The target is a STAS domain-containing protein from Sulfitobacter.

Target sequence: MTCKIMLSDRLHSGKADDLIRLLAQKSGQDITIDGLKVLSVGARAAEILLRFQRFCLSSGHVFQIEASPDFVDDLRLMGMAEALLGGEQPL

Starting nanobody, numbered sequentially along the chain: QVQLVESGGGLVQAGGSLRLSCAASRRNSGFPAMAWFRQAPGKEREFVAKILVFIDETTYGDSVKGRFTISRDNAEYLVYLQMDSLKPEDTAVYYCAATKTGSDGYSAGDYDYWGQGTQVTVSS

Predicted starting complex, target first:
Amino acid sequence: MTCKIMLSDRLHSGKADDLIRLLAQKSGQDITIDGLKVLSVGARAAEILLRFQRFCLSSGHVFQIEASPDFVDDLRLMGMAEALLGGEQPL
Amino acid sequence: QVQLVESGGGLVQAGGSLRLSCAASRRNSGFPAMAWFRQAPGKEREFVAKILVFIDETTYGDSVKGRFTISRDNAEYLVYLQMDSLKPEDTAVYYCAATKTGSDGYSAGDYDYWGQGTQVTVSS
């Protein structure tokens, strides 16, 4: 069963704790992140998503992000686009 | 069914140390949170420590803060409880617990999976 998680439009450092709790509550299943309305993402939020992705993959679950162009651009500026958007599969 | 197995319990003198381990019977079980609880005779099960796995956030009960440390081995899905400066009131059966729902709770009811427990006895 795939769980879809909707992100807010601005994921700056002040949103980090909320993002952590949201992801933790939905773990243990296949995840699709709905990032189509994201206008900006900060480095801390991107790191949290990367850590959660690795957790999902190591536990045998699918992790995918549906990213807006702005989301993709911010990830590219941080050097994280390939890692988060590259379509890694569970082990 | 996933099983949790505790080890490392025993008898130790006050002021001593022990390290408890908790292993899951299935690797890659995907537990977002794992915790230690303890229960002394005639008492309710007490929260000791928890770890939110993907971000390594740790939280401790007031009675053990500064003396106990929860940690984990990401590669082996092992969780440890290092217990230092042990006191007689730490005497209890220690239980490892885990949840798949990601509940960030301090209550035994927030955890879905439990080990059978390991006895820790601290003599004066």

All structures and binding effects described here come from computation rather than measurement.

## Mutant 1: position 56

Changing the binder's Asp56 to Phe, in CDR2, is expected to reduce affinity. Asp56 forms a salt bridge with the target's Arg51, and a phenyl ring has no charge to offer in its place. The mutant cannot be placed reliably on the target, so the lost charge pair is a plausible cause rather than an observed one. The starting design remains the running best.

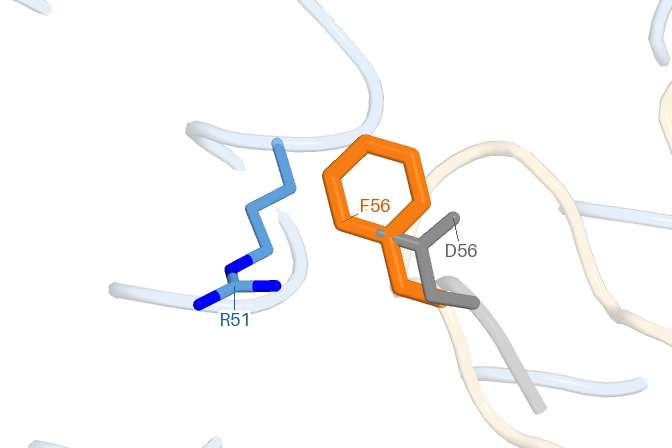
Asp56 to Phe near Arg51, with the old side chain in gray, the new one in orange and the target's residues in blue. These views use one predicted model apiece and draw its polar contacts as dashes; a bond that most other predictions lack is treated as absent in the text.

## Mutant 2: position 32

With Pro32 to Val in CDR1, predicted affinity increases. Proline lies against the target's Ser27 and Phe55; valine keeps both and also reaches Ala24, a small nonpolar residue suited to its methyl groups. The binder's Leu52 leaves Ala24, but CDR3 gains backbone hydrogen bonds, from Lys100 to the target's Ser27 and from Gly102 to the backbone of Ala24. Valine may therefore help seat a neighbouring loop. This mutant becomes the running best.

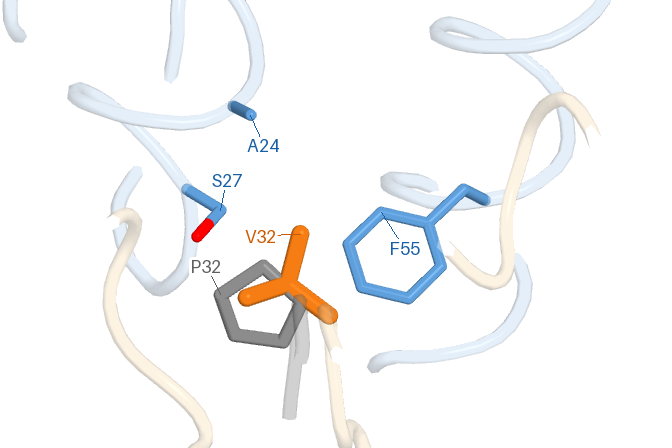
Pro32 to Val with the target's Ala24, Ser27 and Phe55.

## Mutant 3: position 55

Ile55 to Leu, in CDR2, gives what is expected to be a much weaker binder. Isoleucine rests against the target's Ile20, Arg44, Ile48 and Arg51, and the mutant yields no dependable complex. Leucine is just as large and nonpolar, differing only in where it branches, and the contacts do not explain so large a drop. Ile55 stays for now.

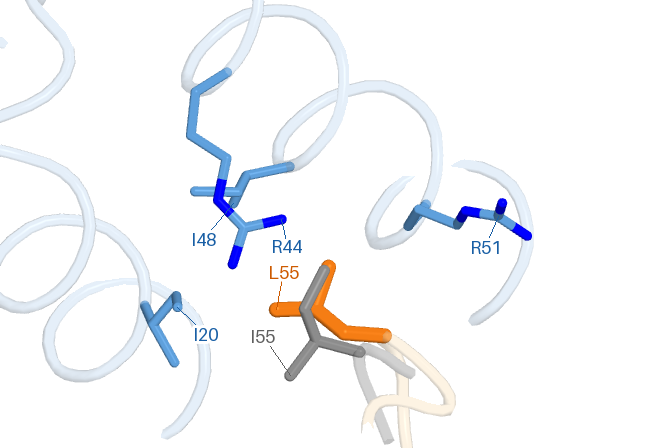
Ile55 to Leu with the target's Ile20, Arg44, Ile48 and Arg51.

## Mutant 4: position 100

Lys100 to Arg, in CDR3, leaves predicted affinity about the same. Both residues hydrogen-bond to the target's Ser27 through their backbone, which a side-chain swap can leave intact. The running best keeps lysine.

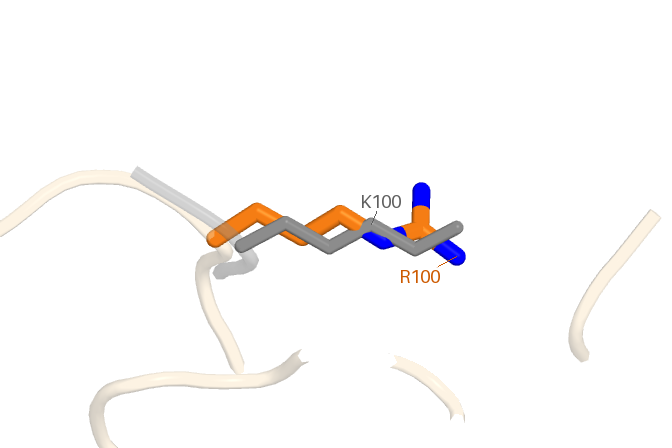
Lys100 to Arg, with no target residue near enough to be drawn.

## Mutant 5: position 102

After Gly102 to Val in CDR3, the modelled interaction gets much weaker. Glycine's backbone hydrogen-bonds to the target's Ala24 and Ser27, whereas valine contacts Arg21 and the nanobody sits differently. The binder's Val32 loses the target's Ser27 and Phe55, and Ile55 loses Ile20; a new salt bridge from Glu57 to the target's Arg44 does not compensate. Having no side chain probably lets glycine bring its backbone close, and it is retained.

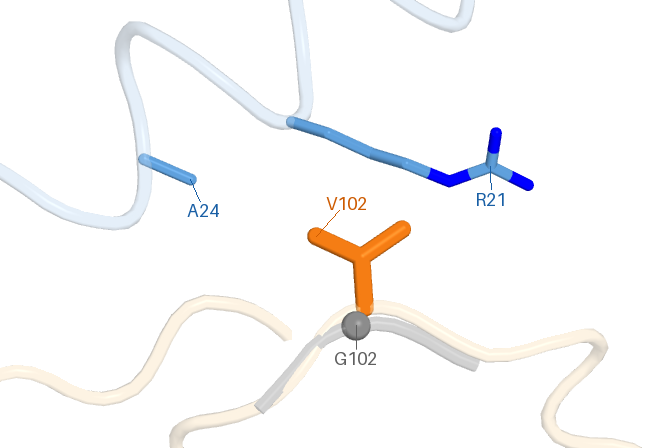
Gly102 to Val with the target's Arg21 and Ala24, the old binder superimposed on the new pose.

## Mutant 6: positions 54, 101 and 102

Combining Phe54 to Trp, Thr101 to Leu and Gly102 to Pro is expected to reduce affinity sharply. Tryptophan keeps phenylalanine's contacts with the target's Ile20, Ala24, Arg51, Phe52 and Phe55, and adds Leu23 and Ile48. CDR3, however, loosens: Leu101 makes no lasting contact, Pro102 meets the target's Gln25 without glycine's hydrogen bonds, and Lys100 loses its bond to Ser27. Proline, which has no backbone NH, is a suspect, but no mutation is isolated. None is kept.

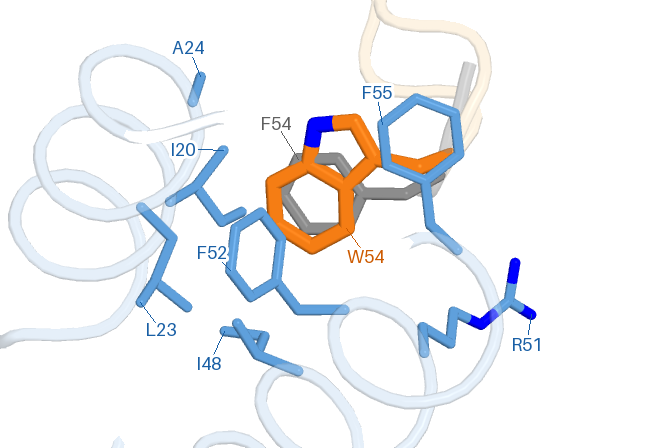
Phe54 to Trp with the target's Ile20, Leu23, Ala24, Ile48, Arg51, Phe52 and Phe55.

## Mutant 7: positions 54, 56 and 57

Predicted affinity decreases steeply with Phe54 to Tyr, Asp56 to His and Glu57 to Ile, and no trustworthy complex emerges. Tyrosine brings a hydroxyl to a largely nonpolar site, and histidine gives up the salt bridge to the target's Arg51. Either could outweigh any benefit of removing the binder's Glu57 from beside the similarly charged Asp17 of the target. The running best is unchanged.

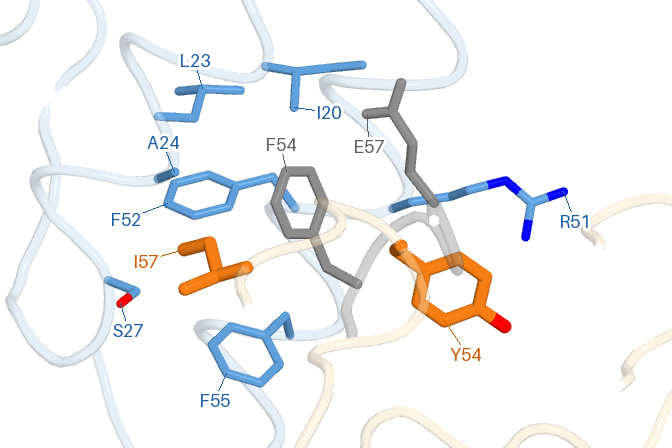
Phe54 to Tyr and Glu57 to Ile, with target residues including Ile20, Ala24, Arg51, Phe52 and Phe55.

## Mutant 8: positions 33, 55 and 101

Together, Ala33 to Phe, Ile55 to Leu and Thr101 to Ser are expected to enhance affinity greatly. Where alanine had no stable contact, Phe33 lies against the target's Ala24. Leu55 covers the target's Ile20, Ile48 and Arg51, and Ser101 brushes Ala24, Gln25 and Ser27. The binder's Phe54 leaves Ile20 and Ala24, Ser103 gains the target's Gln25, and Glu57 trades its closeness to Asp17 for a salt bridge with Arg44.

The new ring is a tempting explanation, but the credit cannot be divided. The same leucine fared badly alone in mutant 3, so its effect seems to depend on its surroundings. All three mutations enter the running best.

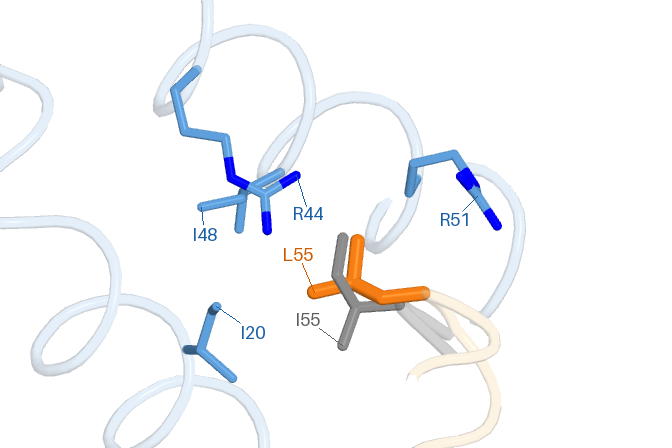
Ile55 to Leu with the target's Ile20, Arg44, Ile48 and Arg51.

## Mutant 9: positions 100, 103 and 107

The CDR3 mutations Lys100 to Arg, Ser103 to Asp and Ser107 to Tyr make the modelled interaction far weaker. Arg100 preserves the backbone bond to the target's Ser27, and position 107 has no persistent contact before or after. Asp103 loses serine's contact with the target's Gln25, and the binder's Val32, Phe33 and Val53 each lose a contact too. Position 103 is the likeliest source, though this mutant alone cannot establish that. All three are discarded.

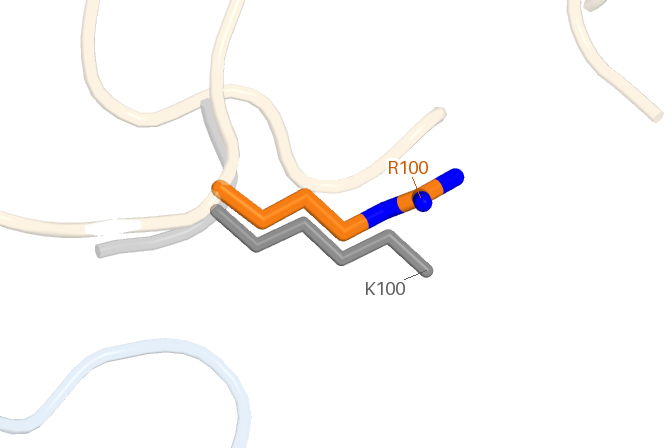
Lys100 to Arg, drawn without target residues because none is close enough.

## Mutant 10: position 100

Made alone on the current running best, Lys100 to Arg brings no appreciable change in predicted affinity. The backbone bond to the target's Ser27 survives again, so arginine by itself is unlikely to account for mutant 9. Lysine stays.

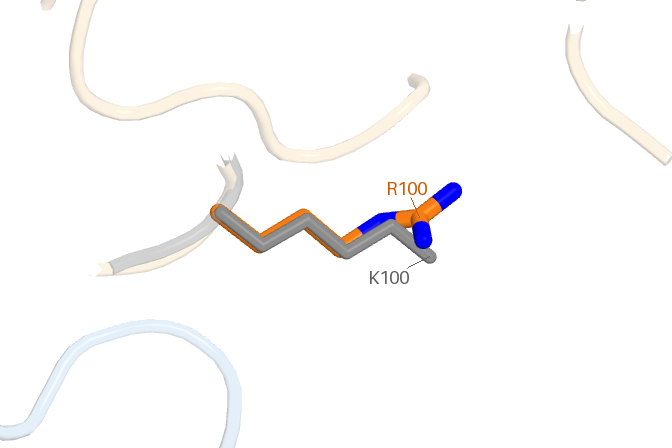
Lys100 to Arg, with no target residue within drawing distance.

## Mutant 11: position 55

The Leu55 to Tyr mutant is expected to be a weaker binder. Tyrosine touches the same target residues, Ile20, Ile48 and Arg51, but its bulk may displace its neighbours. The binder's Phe54 gains the target's Ile20, Leu23 and Ala24, while Val32 loses Phe55, Phe33 loses Ala24 and Glu57 loses its salt bridge to Arg44. Leucine is retained.

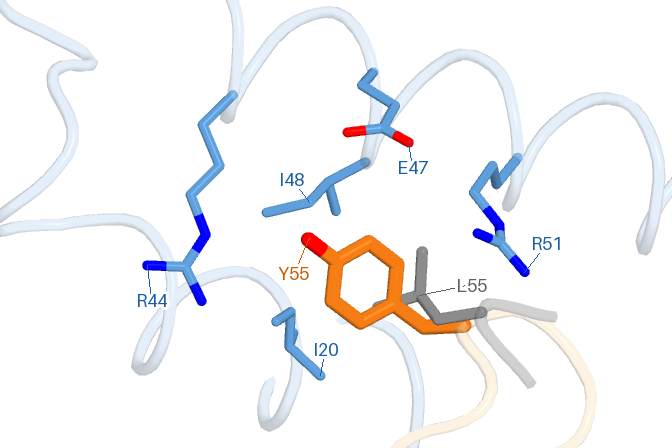
Leu55 to Tyr with the target's Ile20, Arg44, Glu47, Ile48 and Arg51.

## Mutant 12: positions 32, 54 and 103

Val32 to Ser, Phe54 to Leu and Ser103 to Met together cause a large decrease in predicted affinity. The binding arrangement becomes uncertain, leaving only the old contacts to reason from. Serine offers less nonpolar surface to the target's Ala24 and Phe55, leucine removes the ring beside its Arg51, Phe52 and Phe55, and methionine adds bulk near its Gln25. Any could contribute, and none is carried forward.

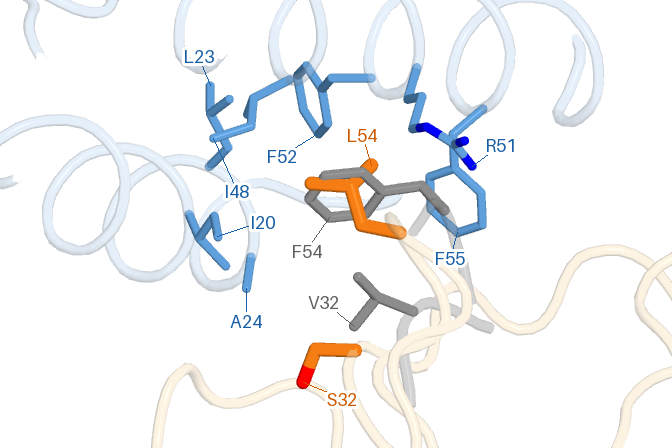
Phe54 to Leu and Val32 to Ser, with target residues including Ala24, Arg51, Phe52 and Phe55.

## Mutant 13: position 103

Ser103 to Asp on its own is expected to reduce affinity greatly. The contact with the target's Gln25 disappears, and the effect reaches CDR1: Val32 loses the target's Ser27 and Phe55, and Phe33 loses Ala24. A carboxylate is costly to strip of water and may be poorly accommodated where neutral serine fits. This mutation could by itself account for mutant 9. Serine stays.

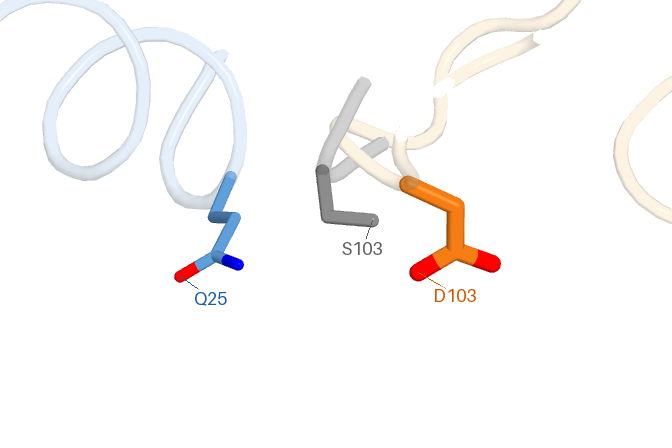
Ser103 to Asp with the target's Gln25.

## Mutant 14: positions 52, 56 and 102

With Leu52 to Lys, Asp56 to Tyr and Gly102 to Val, the modelled interaction weakens severely. Lys52 puts a positive charge near the target's Arg44, and Tyr56 only grazes the target's Phe55 and Ser58 instead of pairing with Arg51. Val102 exchanges backbone bonds to the target's Ala24 and Gln25 for contacts with Asp17 and Arg21. The nanobody changes position, as in mutant 5, and its Val32 comes away. Each mutation has a plausible cost, and none is kept.

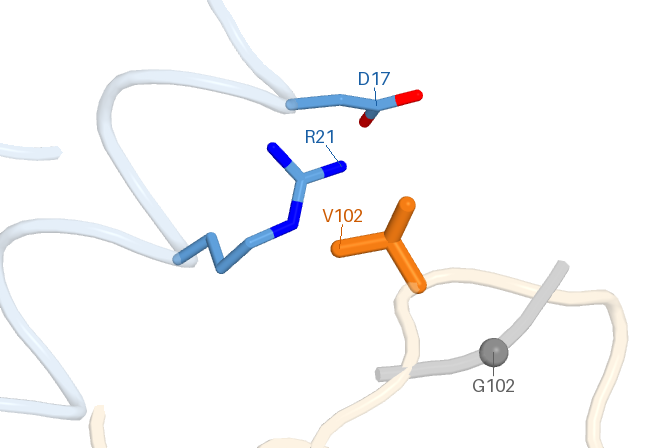
Gly102 to Val with the target's Asp17 and Arg21, the old binder overlaid on the new pose.

## Mutant 15: position 57

Predicted affinity hardly moves with Glu57 to Leu. The salt bridge to the target's Arg44 gives way to glancing contacts with Ile20 and Arg44, and the binder's Ser103 loses the target's Gln25. This charge pair seems dispensable, unlike the one at position 56, so a salt bridge's presence says little about its worth. The running best keeps glutamate.

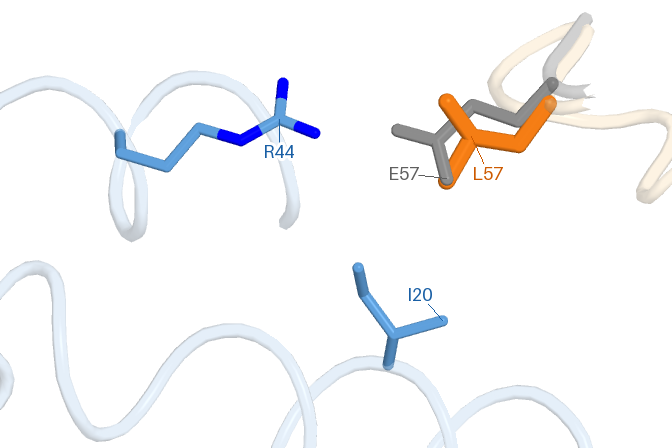
Glu57 to Leu with the target's Ile20 and Arg44.

## Mutant 16: positions 54, 55 and 56

Phe54 to Leu, Leu55 to Phe and Asp56 to Thr produce what is expected to be a far weaker binder, with no reliable placement on the target. All three original residues engage the target's Arg51: Phe54 through its side chain and a backbone hydrogen bond, Leu55 through nonpolar contact and Asp56 through charge. Altering them together probably disrupts that arrangement. The running best stands.

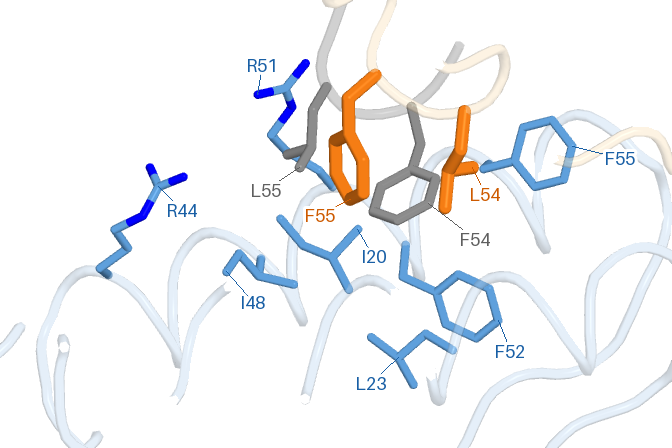
Phe54 to Leu and Leu55 to Phe, with target residues including Ile20, Ile48, Arg51, Phe52 and Phe55.

## Mutant 17: positions 31, 55 and 102

Predicted affinity falls a long way with Phe31 to Met, Leu55 to Asp and Gly102 to Tyr. Position 31 only skims the target's Phe55 either way. Asp55 keeps the target's Ile20 and makes a backbone hydrogen bond to Arg51, but loses Ile48 and brings charge to a greasy patch. Tyr102 touches the target's Ala24 and Gln25 without glycine's backbone bonds, and the binder's Val32 detaches. Positions 55 and 102 are both suspects, and the set is dropped.

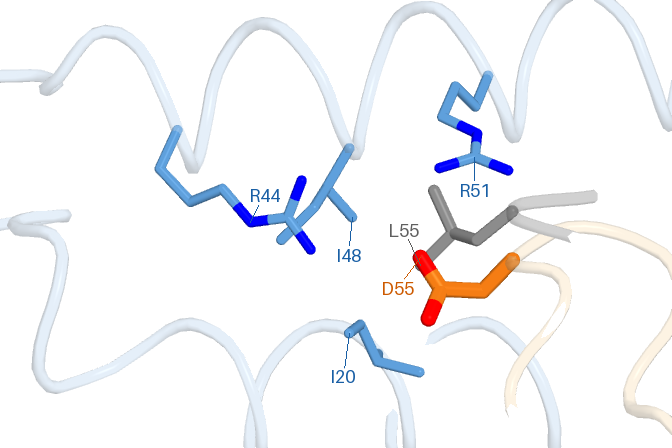
Leu55 to Asp with the target's Ile20, Arg44, Ile48 and Arg51.

## Mutant 18: positions 28, 30 and 101

Under Asn28 to Trp, Gly30 to Ser and Ser101 to Gly, the modelled interaction gets much weaker. Positions 28 and 30 lose faint contacts around the target's Ser59, Gly101 brushes only Ala24, and the binder's Ser103 leaves the target's Gln25. These small losses do not explain the size of the drop, though removing one glycine and adding another could alter loop shape. None is kept.

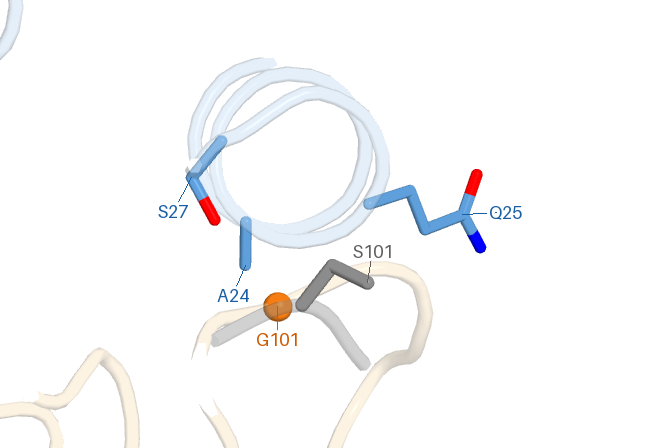
Ser101 to Gly with the target's Ala24, Gln25 and Ser27.

## What the predictions favor

The best design overall is mutant 8, carrying Pro32 to Val, Ala33 to Phe, Ile55 to Leu and Thr101 to Ser. It has a confidently modelled interface and is expected to be a much stronger binder than the starting nanobody.

Final sequence: QVQLVESGGGLVQAGGSLRLSCAASRRNSGFVFMAWFRQAPGKEREFVAKILVFLDETTYGDSVKGRFTISRDNAEYLVYLQMDSLKPEDTAVYYCAATKSGSDGYSAGDYDYWGQGTQVTVSS

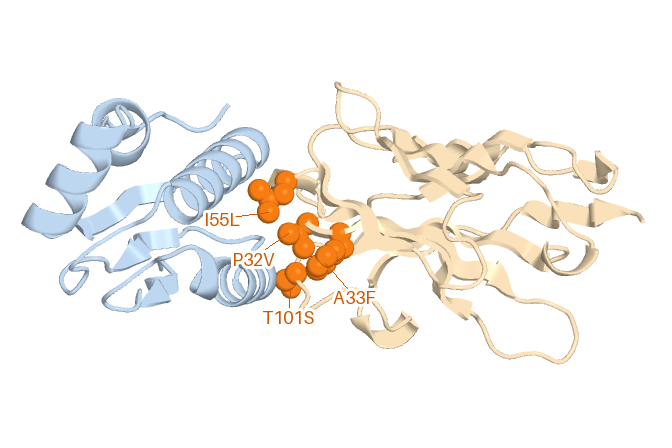
The final complex, with the target in pale blue, the binder in pale orange and side chains that differ from the start as orange spheres.

The predictions favor nonpolar cover for the target's Ala24 and Phe55, supplied by the binder's Val32, Phe33 and Val53. Around the target's Arg51, they favor an aromatic ring at binder position 54 that also meets Phe52 and Phe55, an aliphatic side chain at 55 against Ile20 and Ile48, and a negative charge at 56. The case for Phe33 and Phe54 rests only on combined mutants, and leucine at 55 is favored only alongside Phe33 and Ser101.

Along the target's Ala24, Gln25 and Ser27, the predictions favor a close approach by the CDR3 backbone, with glycine at 102 and a small neutral residue, serine, at 103. Position 100 accepts lysine or arginine, and 57 accepts glutamate or leucine. The changes to avoid are a side chain at 102, aspartate at 103, tyrosine at 55 and loss of the charge at 56. Extra contacts for the binder's Phe54 are a poor guide, since they repeatedly appear in mutants predicted to bind more weakly as CDR1 loses its hold.